# Minibinder mutations against a DUF6950 family protein from Maritalea

Target sequence: MGTGIEFEWGRHDCAHHMAKAIRARHAEHPILHYLHEYEDEQSAKALLKRIGGLCTLLATHFEEISPLSARDGDIGVISAKGLEAGCVVRNGRAVGLAPFGEFILPVSRLTKAYRV

Starting binder sequence: MSKSSPSKIKLFIEGEGEEVLISEEEFIELLRELLGGSRRRRRYARQALEFLKAKDNDDAELRIKNSDGEVYDITAENDGETIFIRIRKVKAQ

All structures and outcomes here are computed, with each effect judged by comparing predicted interfaces rather than by measurement.

## Trial 1: R to E at position 41, D to E at position 59, A to L at position 60

Problem: Binder R41 and D59 form salt bridges with target E6 and R109 respectively, while binder A60 rests against target L105. Is predicted binding worse or better with these mutations?

Solution: Worse, so the starting design remains the parent. Binder L60 keeps the L105 contact, but the pose shifts and both salt bridges vanish, along with two hydrogen bonds to target R109. These losses may matter, though no single mutation can be blamed.

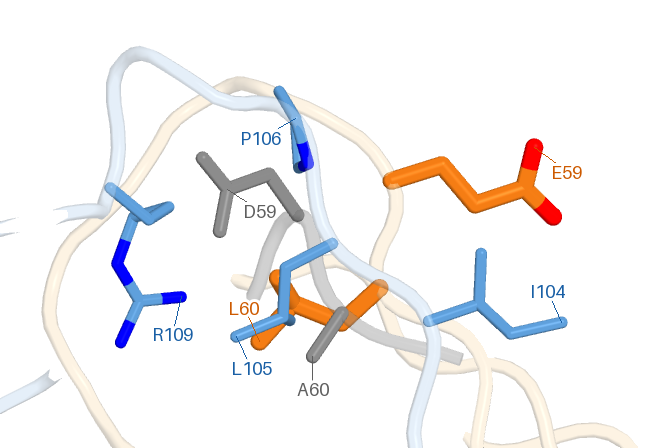
The mutations at binder positions 59 and 60 near target L105, P106 and R109, with old side chains gray, new ones orange and target residues blue. The close-ups each come from a single predicted structure, whose polar contacts are dashed; the discussion ignores those that don't recur across predictions.

## Trial 2: D to N at position 59

Problem: Binder D59 lies against target P106 and pairs with R109. Does the mutation tend to improve or spoil predicted binding?

Solution: It tends to spoil it, and is dropped. Binder N59 only grazes target I104 and P106. A neutral amide cannot form the salt bridge that probably helps hold this pose.

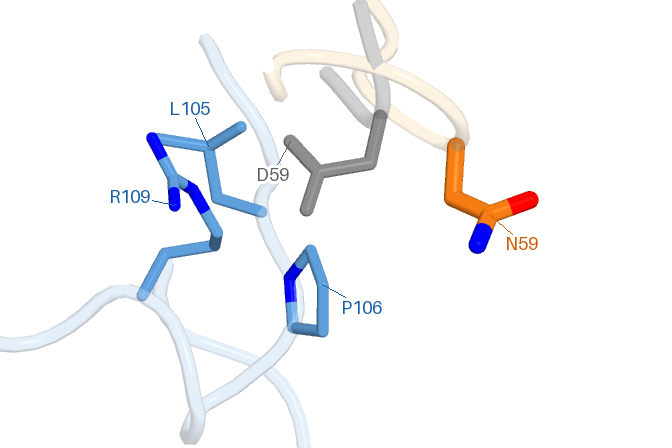
D to N at position 59, beside target L105, P106 and R109.

## Trial 3: F to A at position 51, D to E at position 58

Problem: Binder F51 packs against target F100 and F103, while binder D58 has no lasting contact. Is this variant a predicted gain or loss?

Solution: Seemingly a gain, and it becomes the parent. In a shifted pose, binder A51 still touches target F100, and the backbone at binder positions 50 and 51 hydrogen-bonds to target R109. Binder E58 reaches target P106 and hydrogen-bonds to S108.

Less bulk at 51 may let the helix settle differently, and more length at 58 may help the loop reach the target, but the two effects are not separated.

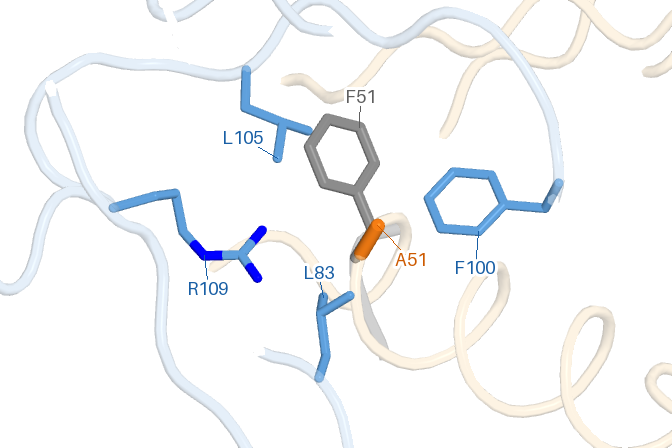
F to A at position 51 near target L83, F100, L105 and R109, with the old binder laid onto the new pose.

## Trial 4: E to F at position 61

Problem: Binder E61, on a strand, now contributes only a backbone hydrogen bond with target I104. Characterise the mutation's predicted outcome.

Solution: Improved binding in the model, giving a new parent. Binder F61 keeps the backbone bond and adds packing against target I104. An aromatic ring plausibly covers this hydrophobic side chain better than a carboxylate does.

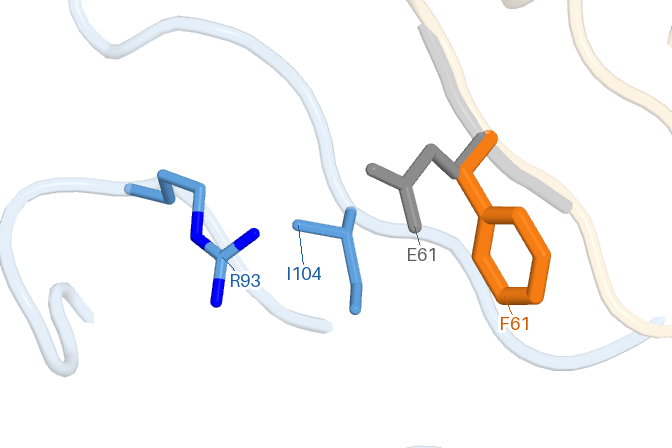
E to F at position 61, beside target R93 and I104.

## Trial 5: Q to A at position 47

Problem: Binder Q47 sits in the second helix, against target F100. Were the binder to carry alanine there, how would it fare relative to the parent?

Solution: Likely far worse, so Q47 stays. Binder A47 touches target A80 and L83 as well as F100, so the contacts do not explain the predicted drop.

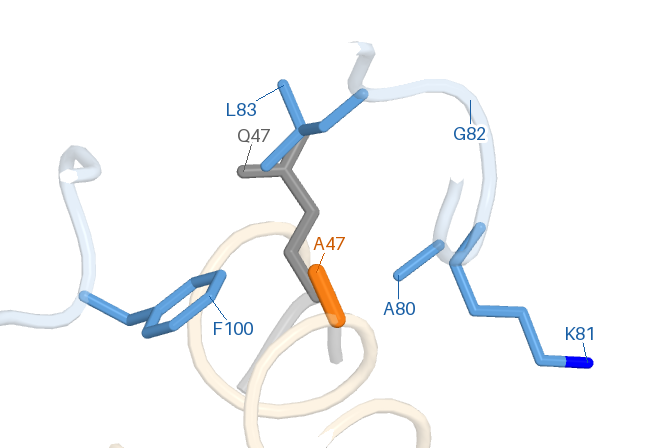
Q to A at position 47, among target A80, L83 and F100.

## Trial 6: R to E at position 46, E to D at position 50

Problem: Binder R46 has no stable contact. Binder E50 lies against target K81 and L83, its backbone bonded to R109. Is predicted binding worse or better with this pair?

Solution: Neither; it is about unchanged, and the parent stays. Binder E46 brushes target K81. Binder D50 trades target L83 for A80, hydrogen-bonds to the K81 backbone and keeps the R109 bond, apparently an even exchange.

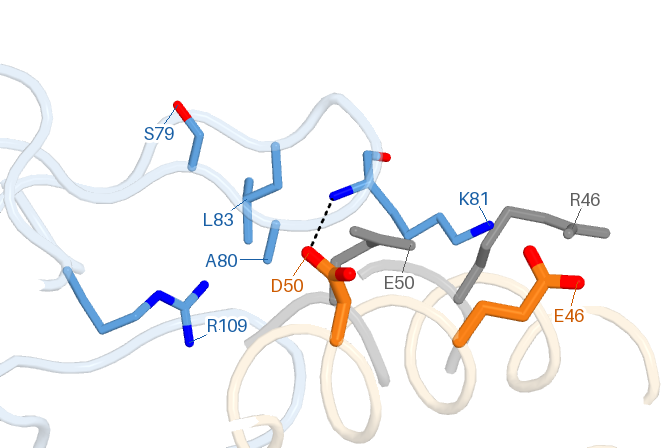
The mutations at binder positions 46 and 50, near target A80, K81, L83 and R109.

## Trial 7: E to D at position 50

Problem: Binder E50 has the same contacts with target K81, L83 and R109, and this time binder R46 stays. Does the lone mutation tend to improve or spoil predicted binding?

Solution: It spoils it badly and is discarded. Binder D50 forms a salt bridge with target K81 but loses the packing and the R109 bond. Comparison with trial 6 suggests that binder E46 makes the shorter side chain tolerable, perhaps by removing a positive charge near target K81.

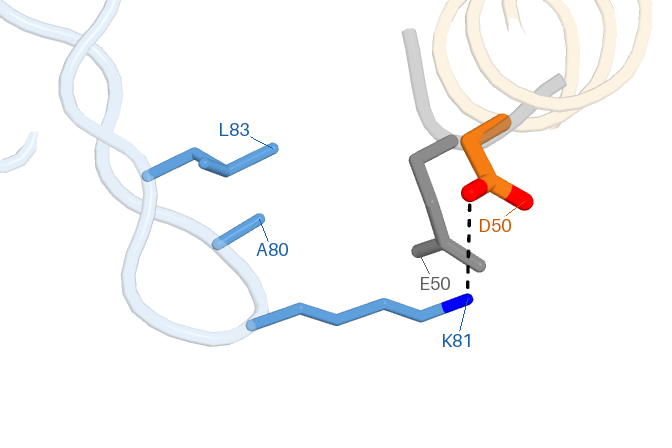
E to D at position 50, beside target A80, K81 and L83.

## Trial 8: R to W at position 43, E to R at position 58

Problem: Binder R43 pairs with target E41, though close to the like charge of target K45. Binder E58 engages target P106 and S108. Is the variant a predicted gain or loss?

Solution: Seemingly a large loss, and it is not kept. Neither new side chain holds onto the target, and binder E50 loses its backbone bond to target R109. Arginine at 58 may be unwelcome near that positive residue, but the lost salt bridge at 43 could matter too.

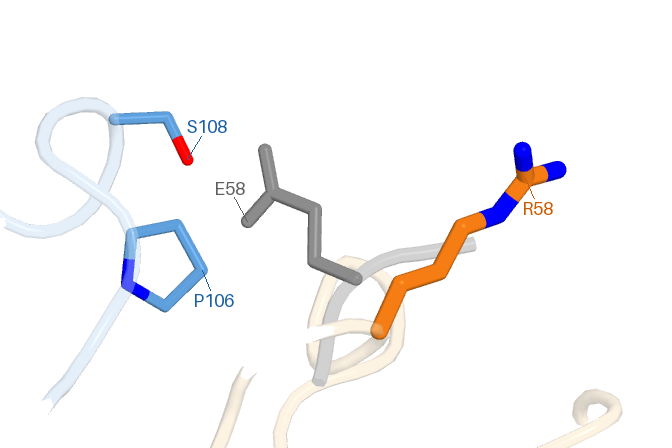
E to R at position 58, near target P106 and S108.

## Trial 9: Y to W at position 44, E to Y at position 58, D to S at position 59

Problem: Binder Y44 hydrogen-bonds to target E41 and rests on P99. Binder E58 contacts target P106 and S108, while binder D59 skims P106. Characterise the predicted outcome.

Solution: Severely impaired binding is predicted, and the parent stands. The binder cannot be placed reliably, so there are no new contacts to interpret. Replacing two hydrogen-bonding side chains with bulkier ones may be responsible.

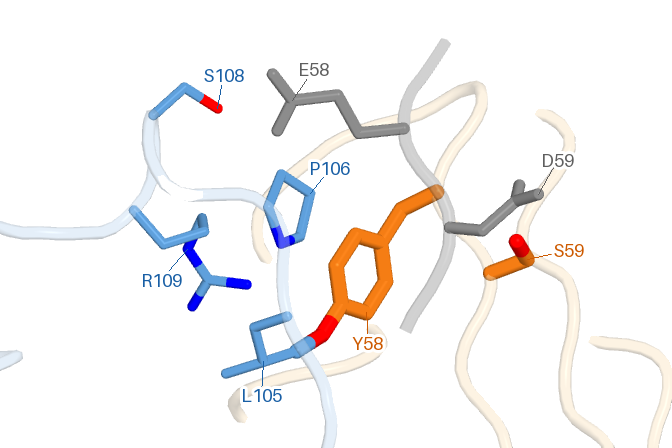
The mutations at binder positions 58 and 59, with target P106, S108 and R109.

## Trial 10: A to P at position 51, T to I at position 82

Problem: Binder A51 touches target F100 and bonds through its backbone to R109. Binder T82, in a loop, makes no regular contact. How would this variant be expected to fare against the parent?

Solution: Likely far worse, so it is set aside. Binder P51 keeps the R109 bond but swaps target F100 for L83 and L105, and binder I82 engages nothing. Proline lacks the backbone NH that helices use, making it the likelier, though unproven, cause.

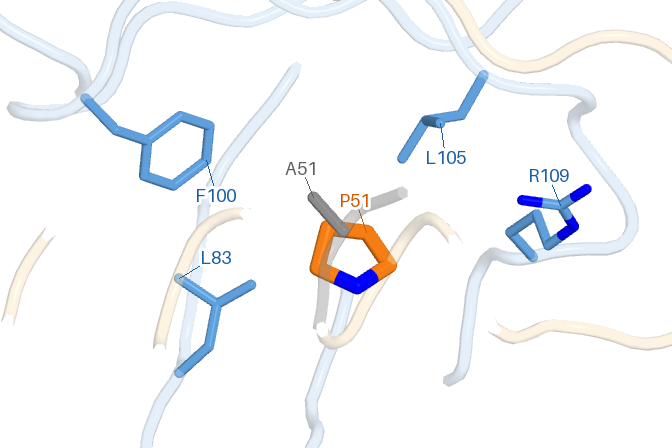
A to P at position 51, among target L83, F100, L105 and R109.

## Trial 11: Q to M at position 47, K to D at position 53, A to L at position 60

Problem: Binder Q47 contacts target F100. Binder K53 only brushes target R109, as binder A60 does target I104 and L105. Is predicted binding worse or better with these mutations?

Solution: Far worse, and none is kept. Binder M47 adds target P99, binder D53 bonds through its backbone to target R109, and binder L60 presses against target L105, P106 and R109. However, binder E50 loses its R109 bond, and binder E58 leaves its S108 bond for a salt bridge with target R109. The new contacts may be displacing more useful ones.

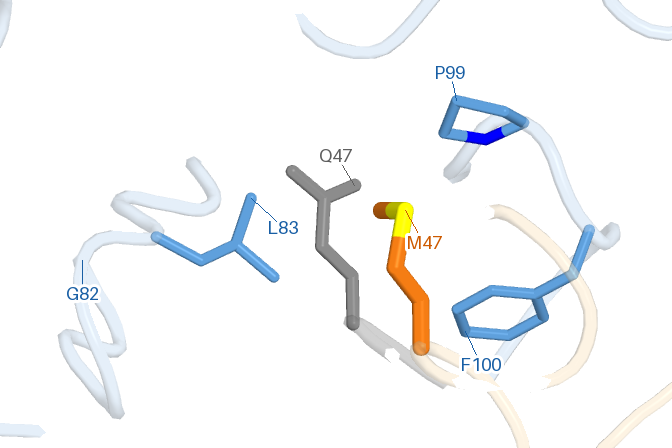
Q to M at position 47, near target L83, P99 and F100.

## Trial 12: N to T at position 66

Problem: Binder N66, on the third strand, has no persistent target contact. Does the mutation tend to improve or spoil predicted binding?

Solution: It seems to do neither, and N66 stays. Binder T66 also makes no contact, which probably explains the tolerance. Binder A51 slips off target F100 at no evident cost.

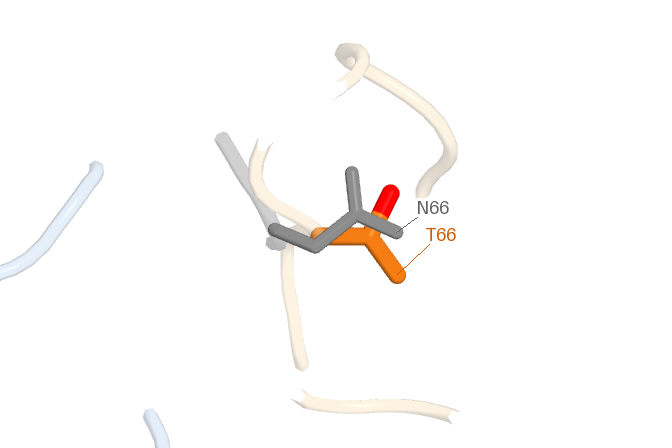
N to T at position 66, with no target residue close enough to draw.

## Trial 13: R to E at position 46, E to D at position 50, K to V at position 65

Problem: Binder R46 lacks a partner, binder E50 contacts target K81, L83 and R109, and binder K65 lies along target G4 and E6. Is this variant a predicted gain or loss?

Solution: Seemingly a gain, and all three mutations enter the parent. Binder E46 and D50 behave as in trial 6, where they make little difference, so the benefit points to position 65. Binder V65 adds target I5 to G4 and E6, and the backbone of binder S67 hydrogen-bonds to target E6. Valine favors strands and may seat this one more snugly against the target's N-terminal loop.

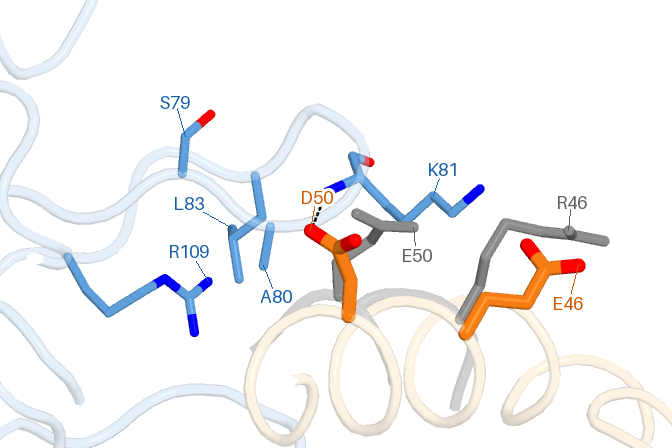
The mutations at binder positions 46 and 50, beside target A80, K81, L83 and R109.

## Trial 14: D to G at position 50

Problem: Binder D50 contacts target A80 and K81, and its backbone bonds to R109. Characterise the mutation's predicted outcome.

Solution: Essentially unchanged binding is predicted, so D50 stays. Binder G50 retains only the R109 bond, while binder R39 gains one to the backbone of target P99. With binder E46 present, the backbone at 50 seems to matter more than the side chain.

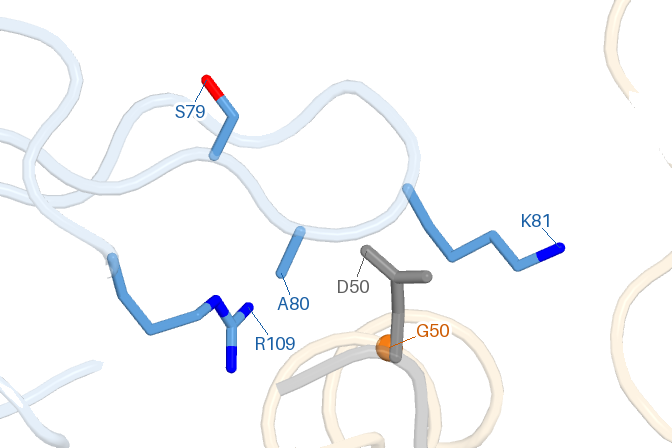
D to G at position 50, near target A80, K81 and R109.

## Trial 15: Q to A at position 47, D to T at position 59, L to I at position 62

Problem: Binder Q47 now meets target A80, L83 and F100. Binder D59 grazes target P106, and binder L62 covers target F100 and G101. How would this variant be expected to fare against the parent?

Solution: Likely on par, and the parent is retained. Binder A47 keeps all three partners, T59 remains marginal, and I62 keeps only target F100. Binder D50 gains a salt bridge with target R109. Given trial 5, the cost of alanine at 47 apparently depends on the surrounding sequence.

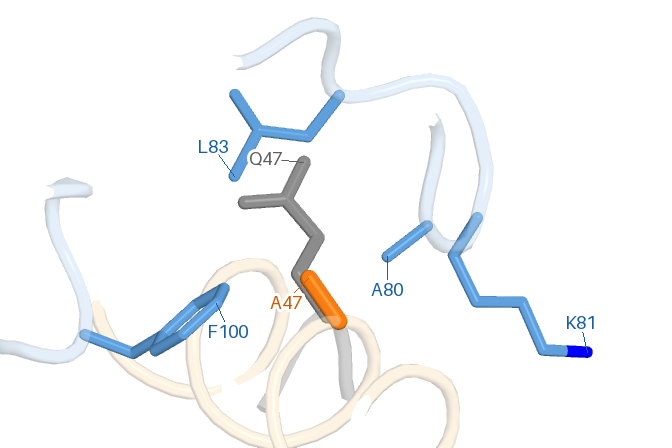
Q to A at position 47, with target A80, K81, L83 and F100.

## Trial 16: A to I at position 48, R to T at position 63

Problem: Binder A48 sits against target F100. Binder R63 touches target G2 and pairs backbones with target E102. Is predicted binding worse or better with these mutations?

Solution: Worse, so both are dropped. The new residues keep those contacts, but binder L35 and A51 lose target F100. The bulkier isoleucine may crowd its neighbors off that ring, although threonine could also contribute.

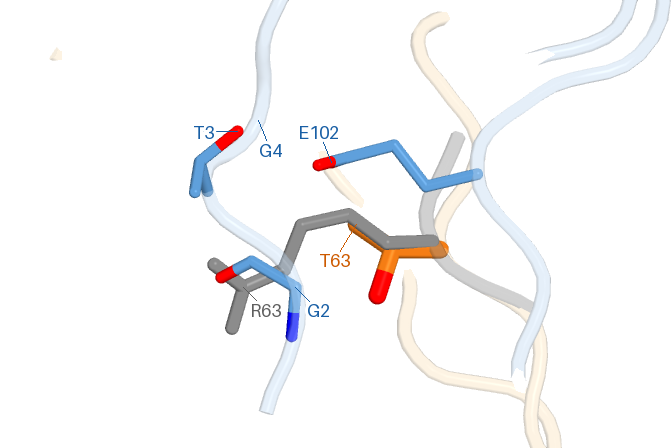
R to T at position 63, beside target G2, G4 and E102.

## Trial 17: Y to I at position 44, A to E at position 51, K to S at position 55

Problem: Binder Y44 engages target E41 and P99, binder A51 engages target F100 and R109, and binder K55 brushes target S108 and R109. Do these mutations tend to improve or spoil predicted binding?

Solution: They spoil it considerably and are discarded. Binder I44 contacts target P99 and F100 but cannot hydrogen-bond to E41. Binder E51 exchanges its backbone bond to target R109 for a salt bridge, and binder S55 stays peripheral. The missing hydroxyl at 44 and the extra bulk at 51 are both plausible causes.

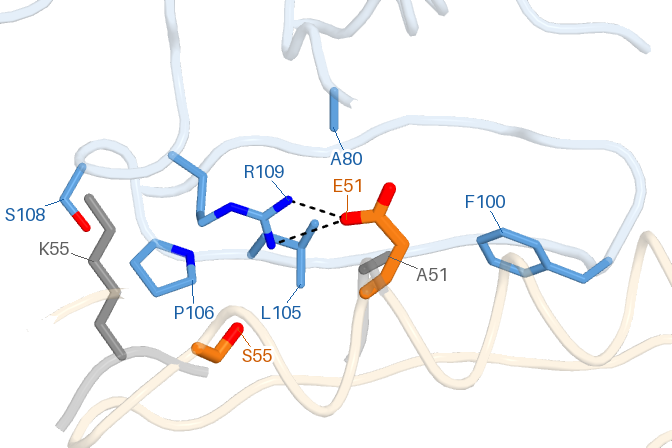
The mutations at binder positions 51 and 55, near target F100, L105, P106 and R109.

## Trial 18: Y to L at position 44, A to Q at position 51, R to T at position 63

Problem: Binder Y44 contacts target E41 and P99, binder A51 contacts target F100 and R109, and binder R63 contacts target G2 and E102. Is the variant a predicted gain or loss?

Solution: Seemingly a large loss, leaving the parent in place. Binder Q51 and T63 preserve their contacts, but binder L44 lacks the bond to target E41. As in trial 17, binder D50 gives up target A80 and the K81 backbone bond for a K81 salt bridge. Both variants remove the tyrosine and enlarge position 51, so either may disturb the helix's fit.

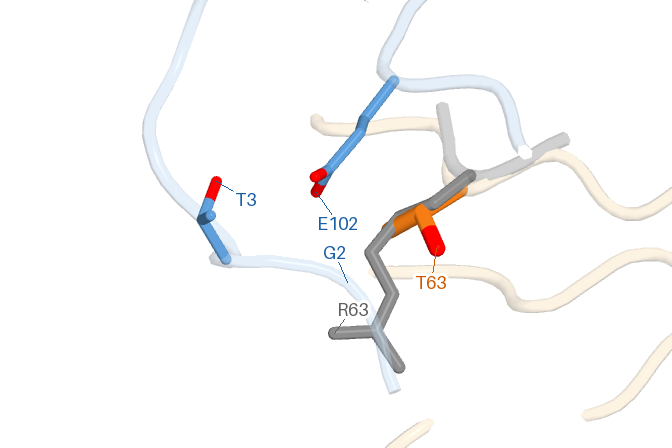
R to T at position 63, near target G2, T3 and E102.

## Trial 19: F to Y at position 61

Problem: Binder F61 packs against target I104 and shares a backbone hydrogen bond with it. Characterise the mutation's predicted outcome.

Solution: Binding is modelled as about unchanged, so F61 stays. Binder Y61 keeps both interactions and also reaches target M1. The ring probably does the work, with the hydroxyl adding little.

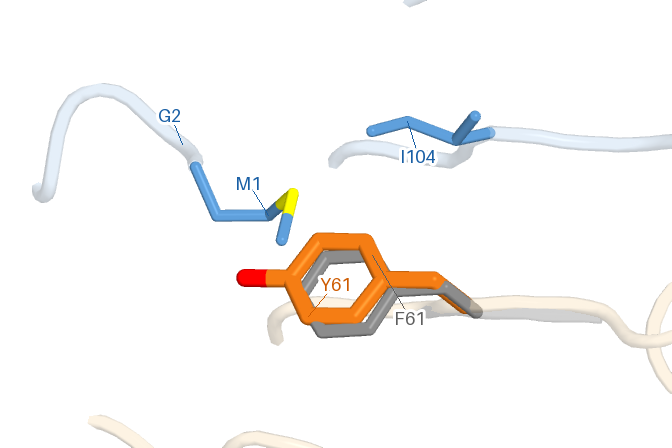
F to Y at position 61, beside target M1, G2 and I104.

## The final design and what the target wants

The best design is the variant from trial 13, which also carries the mutations from trials 3 and 4. It is predicted to bind far better than the start, with a confidently modelled interface.

Final binder sequence: MSKSSPSKIKLFIEGEGEEVLISEEEFIELLRELLGGSRRRRRYAEQALDALKAKDNEDAFLRIVNSDGEVYDITAENDGETIFIRIRKVKAQ

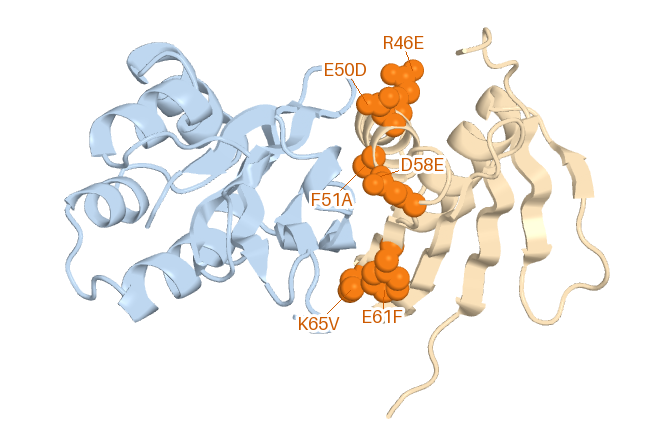
The final complex, with the target pale blue, the binder pale orange and side chains that differ from the start as orange spheres.

The predictions favor close packing around target F100, supplied by binder L35, Q47, A48, A51 and L62. Small side chains appear to suit binder positions 48 and 51, and glutamine is the safer choice at 47. They also favor a binder strand whose backbone bonds to target I104, E102 and E6, with an aromatic ring at 61 and valine at 65.

Around this core, the favored designs keep binder Y44 bonded to target E41, binder E58 bonded to target S108, and the backbone at binder positions 50 and 51 bonded to target R109.

The predictions argue against shortening binder E50 while R46 remains. Less certainly, since these mutations come in groups, they disfavor proline or larger side chains at 51, added bulk at 48 or 60, and replacing binder Y44 or E58. An extra contact or salt bridge does not by itself improve predicted binding.